# Nanobody variants against an Acidobacteriota HMA domain-containing protein

Target, an HMA domain-containing protein from Acidobacteriota bacterium: MTKTQIRFRLKRPLNEELMPRVADAHSIYGIMRVQVAPSGQEIIVDYDASRHMTGDVGATLKRGGLPVELEK

Starting nanobody, numbered sequentially along the chain: QVQLQESGGGLVQAGGSLRLSCAASEHTSSIKAVGWFRQAPGKEREFVAAIILEINLSYYADSVKGRFTISRDNAKRTQYLQMSSLKPEDTAVYYCAADTGDWFTIDPDSFDYWGQGTQVTVSS

Predicted starting complex, target first:
């Protein structure tokens, strides 16, 4: 198990429609925890890099309805 | 150091209502989120509701959405859980919680402070 953390910005502020998408992300294969900043503008994802994933974490979150972009 | 104290639990008939309260004793200025969790016998503690205070965003578990309402009176340092349309499956010990961290999640491990719990029993 190789735990890796990635930080994303939300392209739109967190709201009642997006928060369930954050919760749903915990059910995605390889994702261990999704956390949100109190500002509602960033999320952090802990995932298991040792598992095979069909795509990158960002693309998977976007497919789940989270408008993320990788934070620079 | 924050101390949380729940009140308002009890026995209620199915379809009834209860209002839980949780008061903080001190040092509420560092709190970023407040929430309610519950634990039924033989089950793990589960998320019920939370407020991310900075953005005033309330979030609910699917099992309680539309029936429960979380609110906060910042002047009284008190959060509330108004429970309506109660079902026997809502029977549990209810805990209030506070998070002072830089990040919020529905995982109970992310919450720094916990109350002692109040029993809610819903009879059929």
């Amino acid at each position: 198990m190789t735990k890796t953390q990635i930080r994303f910005r939300l392209k739109r502020p967190l709201n009642e429609e997006l928060m369930p998408r954050v919760a749903d992300a915990h059910s995605i294969y390889g994702i261990m925890r999704v956390q949100v900043a109190p500002s509602g503008q960033e999320i952090i994802v802990d995932y298991d890099a040792s598992r095979h994933m069909t795509g990158d974490v960002g693309a998977t979150l976007k497919r789940g309805g989270l408008p993320v972009e990788l934070e620079k | 150091q924050v101390q949380l104290q729940e009140s308002g639990g009890g026995l209620v008939q199915a379809g009834g209502s209860l209002r839980l309260s949780c008061a903080a004793s001190e040092h509420t200025s560092s709190i970023k989120a407040v929430g309610w969790f519950r634990q039924a016998p033989g089950k793990e503690r589960e998320f019920v509701a939370a407020i991310i205070l900075e953005i005033n965003l309330s979030y609910y578990a699917d099992s309680v959405k539309g029936r429960f309402t979380i609110s906060r009176d910042n002047a009284k340092r008190t959060q509330y859980l108004q429970m309506s349309s109660l079902k026997p499956e809502d029977t549990a010990v209810y805990y209030c919680a506070a998070d002072t961290g830089d990040w919020f999640t529905i995982d109970p491990d992310s919450f720094d402070y916990w109350g002692q719990g109040t029993q809610v029993t819903v009879s059929s």

All structures and binding changes here come from a structure prediction model's assessment of each interface, not from measurement.

## 1. L57K, T105Y, I106D

In the binder, CDR2's L57 lies against target L14, N15 and E16, while CDR3's T105 hydrogen-bonds to the target's V34 backbone and I106 grazes its A23. Together the changes are predicted to reduce affinity sharply from the starting baseline. No reliable pose emerges; replacing two hydrophobic side chains with charges may be responsible.

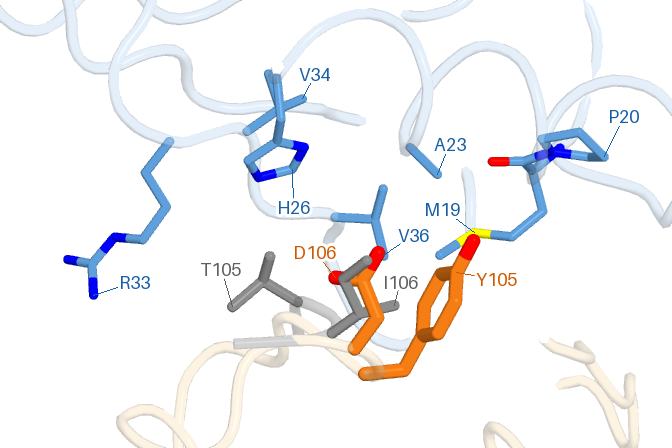
T105Y and I106D overlaid on the earlier pose near target A23 and V34, with old side chains gray, new ones orange and target residues blue. The close-ups each come from a single predicted structure, whose polar contacts are dashed; some don't hold up in repeat predictions, and the text doesn't count them.

## 2. E54D, L57P

E54, in CDR2, rests on target P38 and S39, and L57 covers the target's L14–E16 loop. Predicted binding after both changes is greatly reduced. The model cannot place the binder confidently, perhaps because proline distorts CDR2, though the shorter aspartate could contribute.

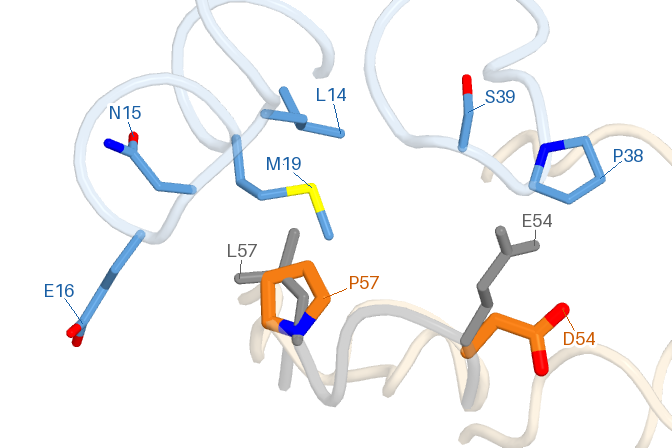
L57P and E54D near target L14, E16, P38 and S39.

## 3. K32G, E54L, F104P

K32, in CDR1, and E54 both touch target P38; F104, in CDR3, contacts target M19 and pairs with the V36 backbone. These changes presumably make the binder far inferior to the baseline. The pose becomes uncertain. Proline has no amide hydrogen and could disrupt that pairing, although its effect is not isolated.

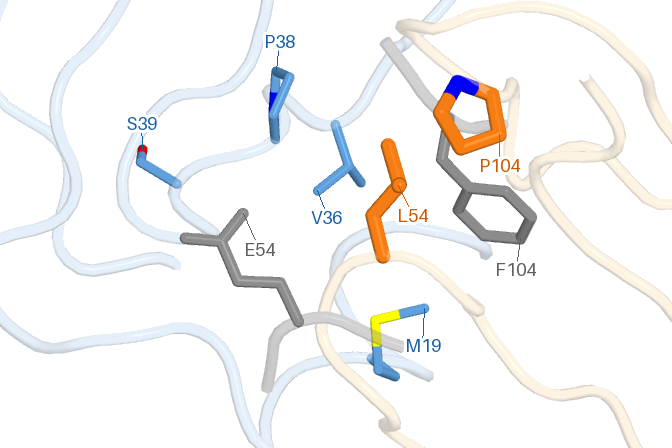
F104P and E54L near target M19, V36 and P38.

## 4. L57K

Here L57 alone, against target L14, N15 and E16, becomes lysine. The predicted outcome is a steep decline, without a dependable pose. Even with E16 nearby, a positive charge apparently cannot replace leucine's nonpolar packing. This change alone could account for variant 1.

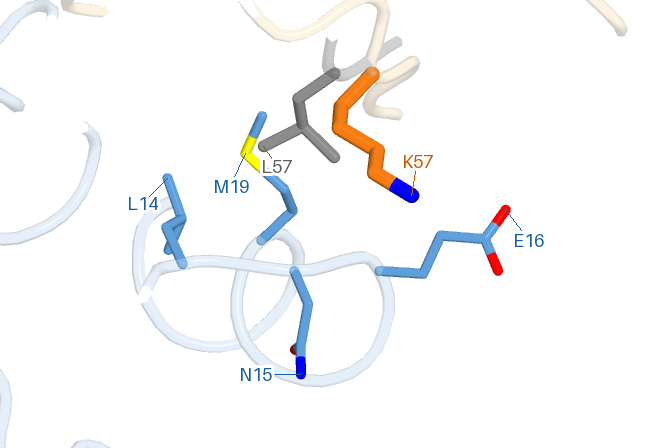
L57K beside target L14, N15, E16 and M19.

## 5. I55V

I55, in CDR2, sits against target L14 and S39, and valine shortens it by one carbon. The modelled result is a loss of engagement. No convincing pose remains, which hints that this interface needs isoleucine's extra reach.

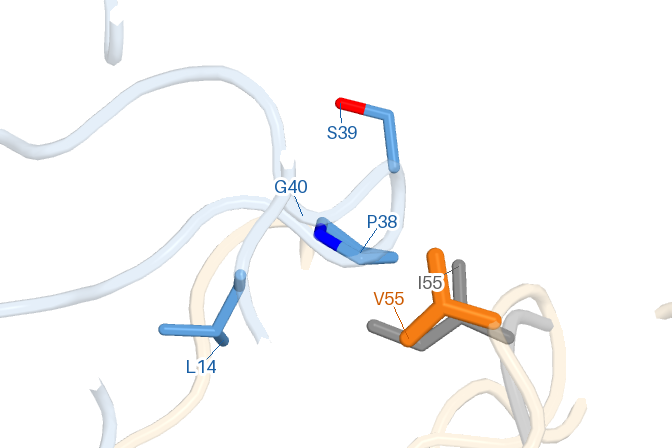
I55V near target L14 and S39.

## 6. D107P

D107, in CDR3, has no persistent contact with the target. Proline here is predicted to enhance affinity, and this variant becomes the baseline.

P107 brushes A23 and H26 on the target helix. Binder L57 and I106 gain target M19, while F104 trades M19 for P38; Y59 leaves target P20, and T105 loses its backbone bond to V34. Proline plausibly stiffens CDR3, and removing a charge beside the helix may also help.

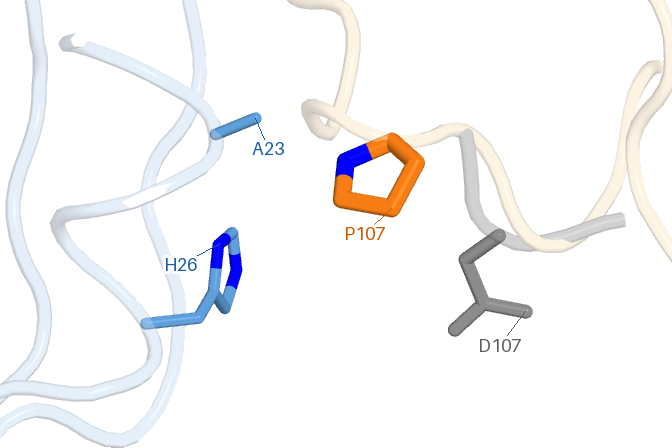
D107P near target A23 and H26, with the old binder overlaid on the new pose.

## 7. W103V

CDR3's W103 spreads over target Q35–A37 and E42–I44. With valine, binding is tentatively predicted to be unchanged, so the baseline stays. V103 reaches only Q35, to which binder T105 now hydrogen-bonds. Tryptophan's broad footprint seems dispensable, unless the new bond compensates.

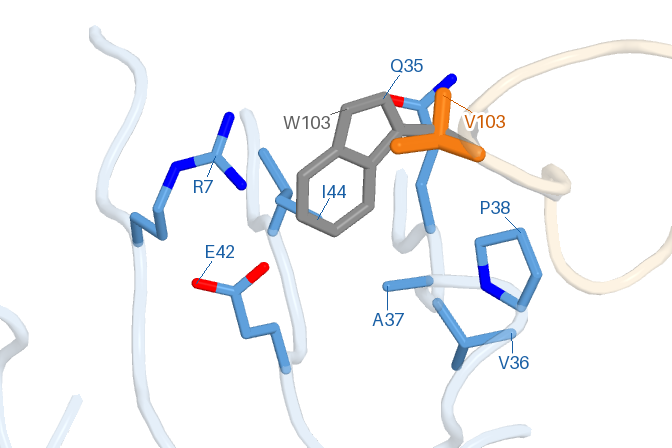
W103V near target Q35, A37, E42 and I44.

## 8. I52L, W103L

I52, in CDR2, leans on target P38, and W103 covers the strands around target Q35 and I44. The two leucines presumably make the binder superior to the baseline, and both are carried forward.

L52 lightly touches target L14 and V36, while L103 meets Q35, A37 and I44. Binder Y59 gains target A23, T105 bonds to Q35, and F104 leaves P38. Leucine may fit these nonpolar surfaces more comfortably, but neither change can claim the gain alone.

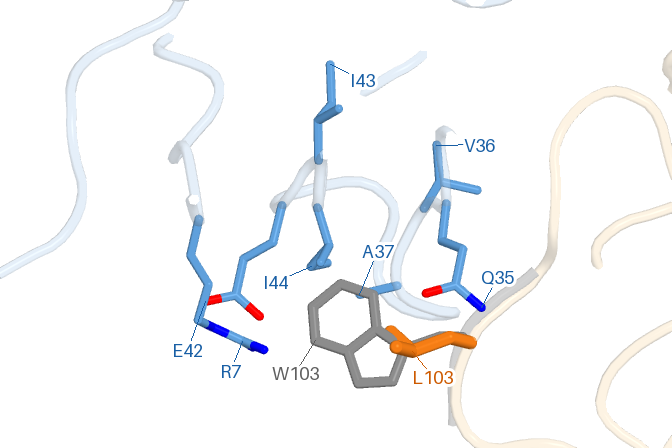
W103L near target Q35, A37 and I44.

## 9. L52N

L52, which only skims target L14 and V36, becomes asparagine. The computed outcome is a large decline, with no trustworthy pose. A similarly sized but polar side chain probably suits these hydrophobic surroundings poorly.

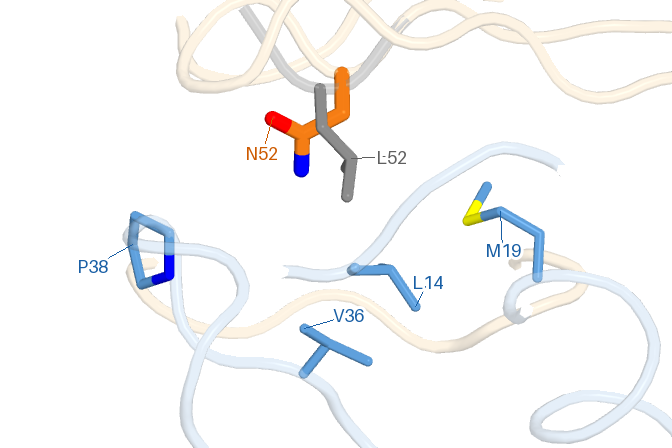
L52N near target L14, M19 and V36.

## 10. L57F

L57 now contacts target M19 as well as L14, N15 and E16. Phenylalanine brings a predicted loss of engagement. F57 keeps three partners but misses L14, and binder Y59 leaves target A23. Shape therefore seems to matter here alongside hydrophobicity.

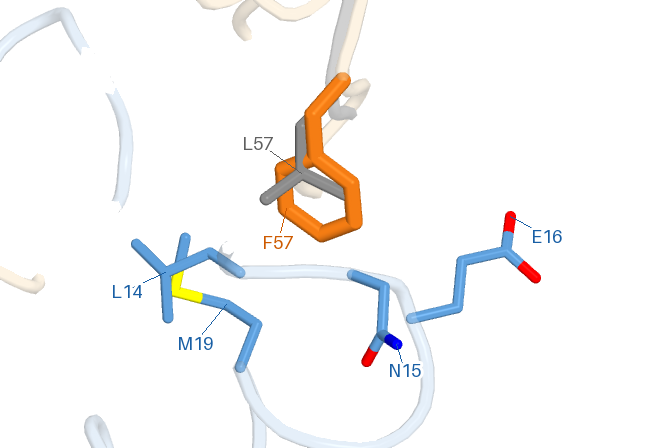
L57F beside target L14, N15, E16 and M19.

## 11. D102V, I106F, P107N

In CDR3, D102 grazes target A37 and P38, and P107 rests on target H26. I106 nestles among target M19, V22, A23 and V36 and bonds backbone to backbone with V34. The changes are predicted to weaken affinity greatly.

V102 stays peripheral, F106 retains only M19 and A23, N107 loses H26, and T105's bond to Q35 disappears. An oversized ring and a looser loop could both unseat CDR3.

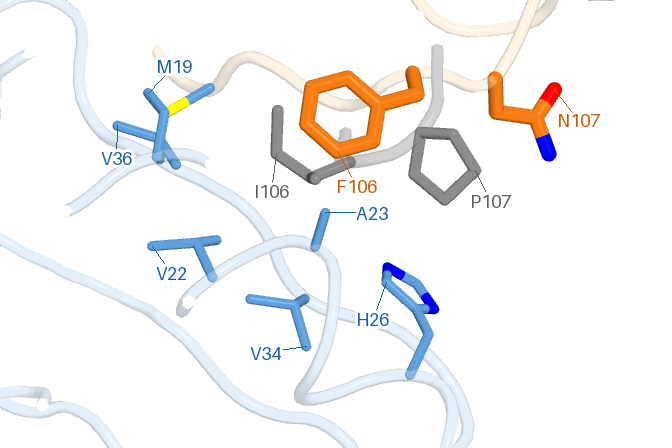
I106F and P107N near target M19, A23, H26 and V34.

## 12. K32R, L57F

K32 lies on target P38, and L57 spans target L14–E16 and M19. Modelled binding after these changes is reduced. R32 keeps P38, while F57 again misses L14. The result resembles L57F alone, suggesting that arginine offers no rescue.

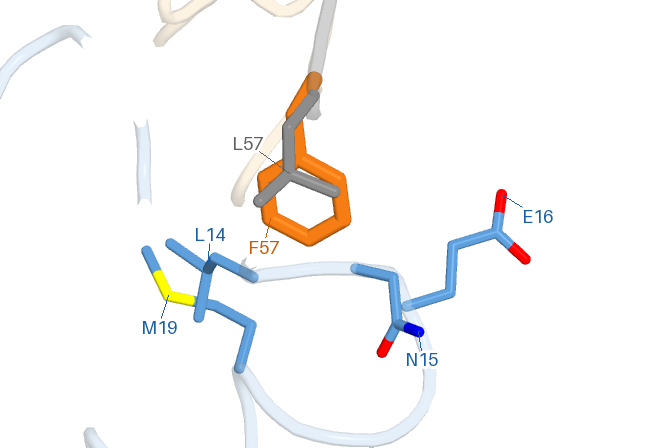
L57F against target L14, N15, E16 and M19.

## 13. G101L, L103I, I106V

CDR3's G101 grazes target P38, L103 contacts target Q35, A37 and I44, and I106 sits between the target's helix and strand. The changes presumably leave the binder inferior to the baseline.

L101 finds no lasting partner and I103 loses A37, whereas V106 keeps its contacts and adds a backbone hydrogen bond to target H26. Losing glycine's flexibility or some nonpolar packing might outweigh that bond.

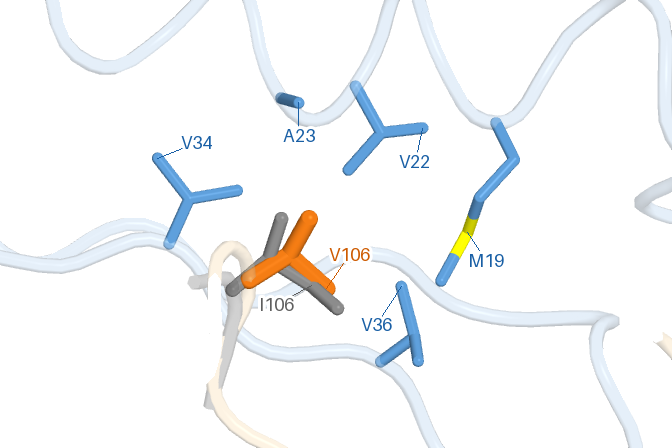
I106V among target M19, V22, A23, V34 and V36.

## 14. L52G

L52, in slight contact with target L14 and V36, loses its side chain. The predicted outcome is a severe decline. G52 makes no steady contact with the target. Taken with L52N, this suggests that leucine fills nonpolar space or supports CDR2, doing more than its light contacts imply.

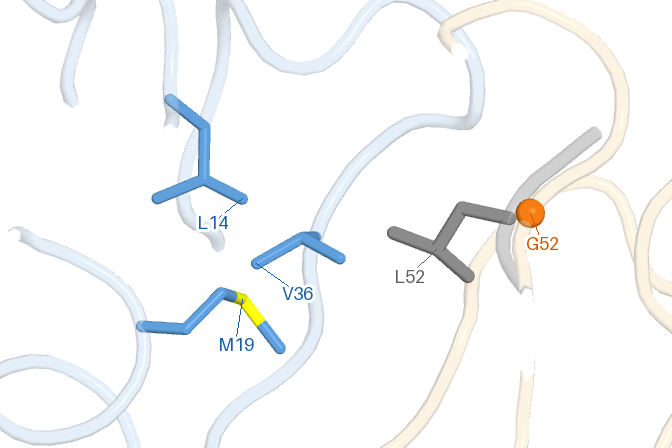
L52G near target L14, M19 and V36.

## 15. S58T, D99L, F104L

S58 in CDR2 and D99 in CDR3 have no regular target partners, while F104 contacts target V36 through packing and a backbone hydrogen bond. The computed result is improved engagement, and all three changes enter the baseline.

L104 preserves both interactions, T58 brushes target E16, and L99 brushes P38. Binder E54 loses P38 and Y59 loses A23. The contacts do not explain the gain well, though removing a charge near P38 may help.

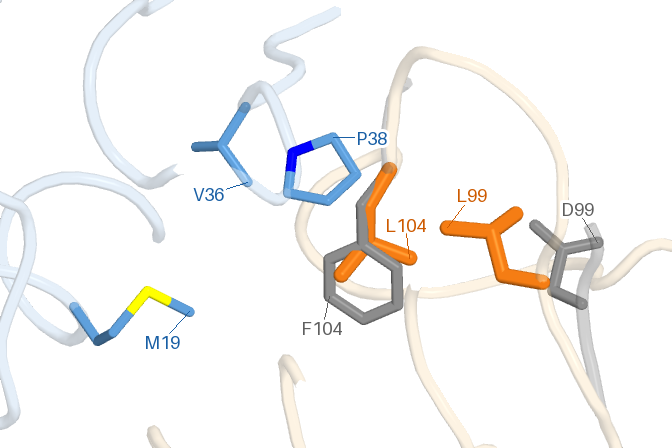
F104L and D99L near target M19, V36 and P38.

## 16. L57Q, D102I, L103Y

L57 covers target L14–E16 and M19, D102 skims target V36–P38, and L103 meets target Q35, A37 and I44. This combination is predicted to reduce affinity substantially.

Q57 hydrogen-bonds to the E16 backbone but loses L14 and M19, I102 remains marginal, and Y103 bonds to target R7 and E42. Meanwhile binder I106 loses its backbone bond to V34, and P107 leaves H26. The new polar bonds apparently cannot repay the lost packing and pairing.

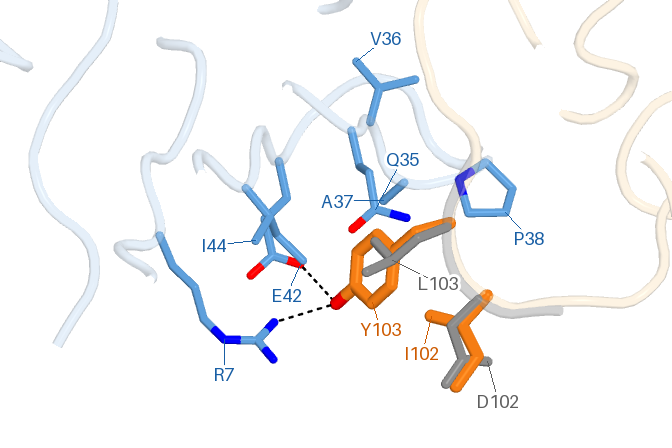
L103Y and D102I near target R7, Q35, P38 and E42.

## 17. T28S, L103W, L104F

CDR1's T28 has no steady target contact. L103, on target Q35, A37 and I44, and L104, on V36, revert to their original aromatics. Predicted binding is greatly reduced.

S28 stays off the interface, W103 regains its wide footprint, and F104 keeps V36. The contacts offer no clear cause, and W103V was neutral earlier, so the aromatics may be costly only together or in this newer background.

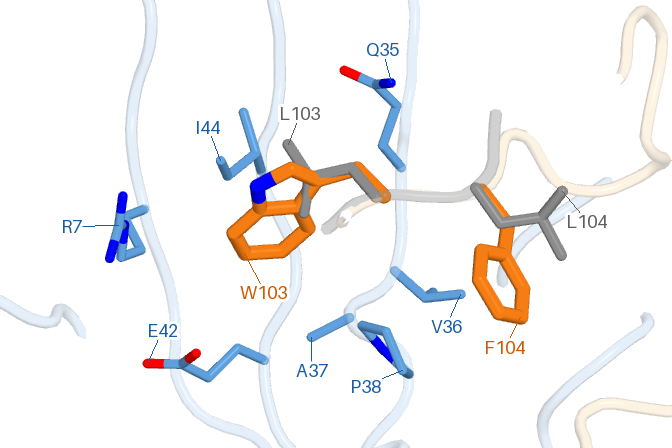
L103W and L104F near target Q35, V36, E42 and I44.

## 18. I55V, Y59L, L99K

In CDR2, I55 touches target S39 and Y59 touches target M19, while CDR3's L99 grazes P38. The changes presumably make the binder far inferior to the baseline.

The pose shifts: V55 only skims target L14, S39 and G40, L59 keeps M19, K99 loses P38, and binder L104 stops packing against V36. I55V was unfavorable alone, and the new charge may add to the cost.

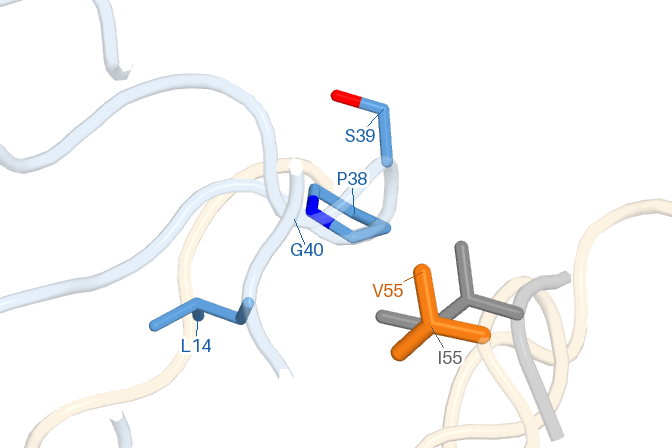
I55V near target L14, S39 and G40.

## What this target wants

Variant 15 is the best overall, carrying I52L, S58T, D99L, W103L, F104L and D107P. It is predicted to bind far better than the start, with moderate confidence in its interface.

Final sequence: QVQLQESGGGLVQAGGSLRLSCAASEHTSSIKAVGWFRQAPGKEREFVAAILLEINLTYYADSVKGRFTISRDNAKRTQYLQMSSLKPEDTAVYYCAALTGDLLTIPPDSFDYWGQGTQVTVSS

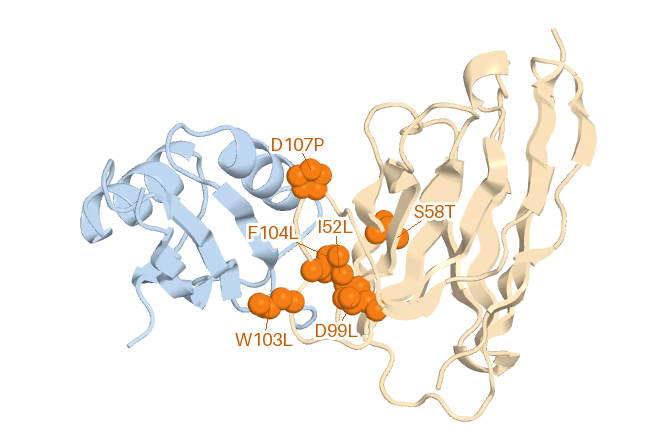
The whole final complex, with the target pale blue, the binder pale orange and side chains that differ from the start as orange spheres.

The predictions favor a CDR3 that pairs with the target strand, binder 104 to V36 and 106 to V34. Medium aliphatic side chains suit this stretch: leucine at 103 and 104, and isoleucine at 106 against target M19, V22, A23 and V36. Proline at 107, beside target H26, is the one gain traced to a single change.

In CDR2, the predictions favor leucine at 52, isoleucine at 55 by target S39, and leucine at 57 against target L14–E16 and M19. They argue against asparagine or glycine at 52, valine at 55, and lysine or phenylalanine at 57. Less certainly, since these changes came in groups, they discourage proline at 104 and installing aromatics at 103, 104 or 106. Close nonpolar fit and intact backbone pairing appear to matter more than a larger footprint.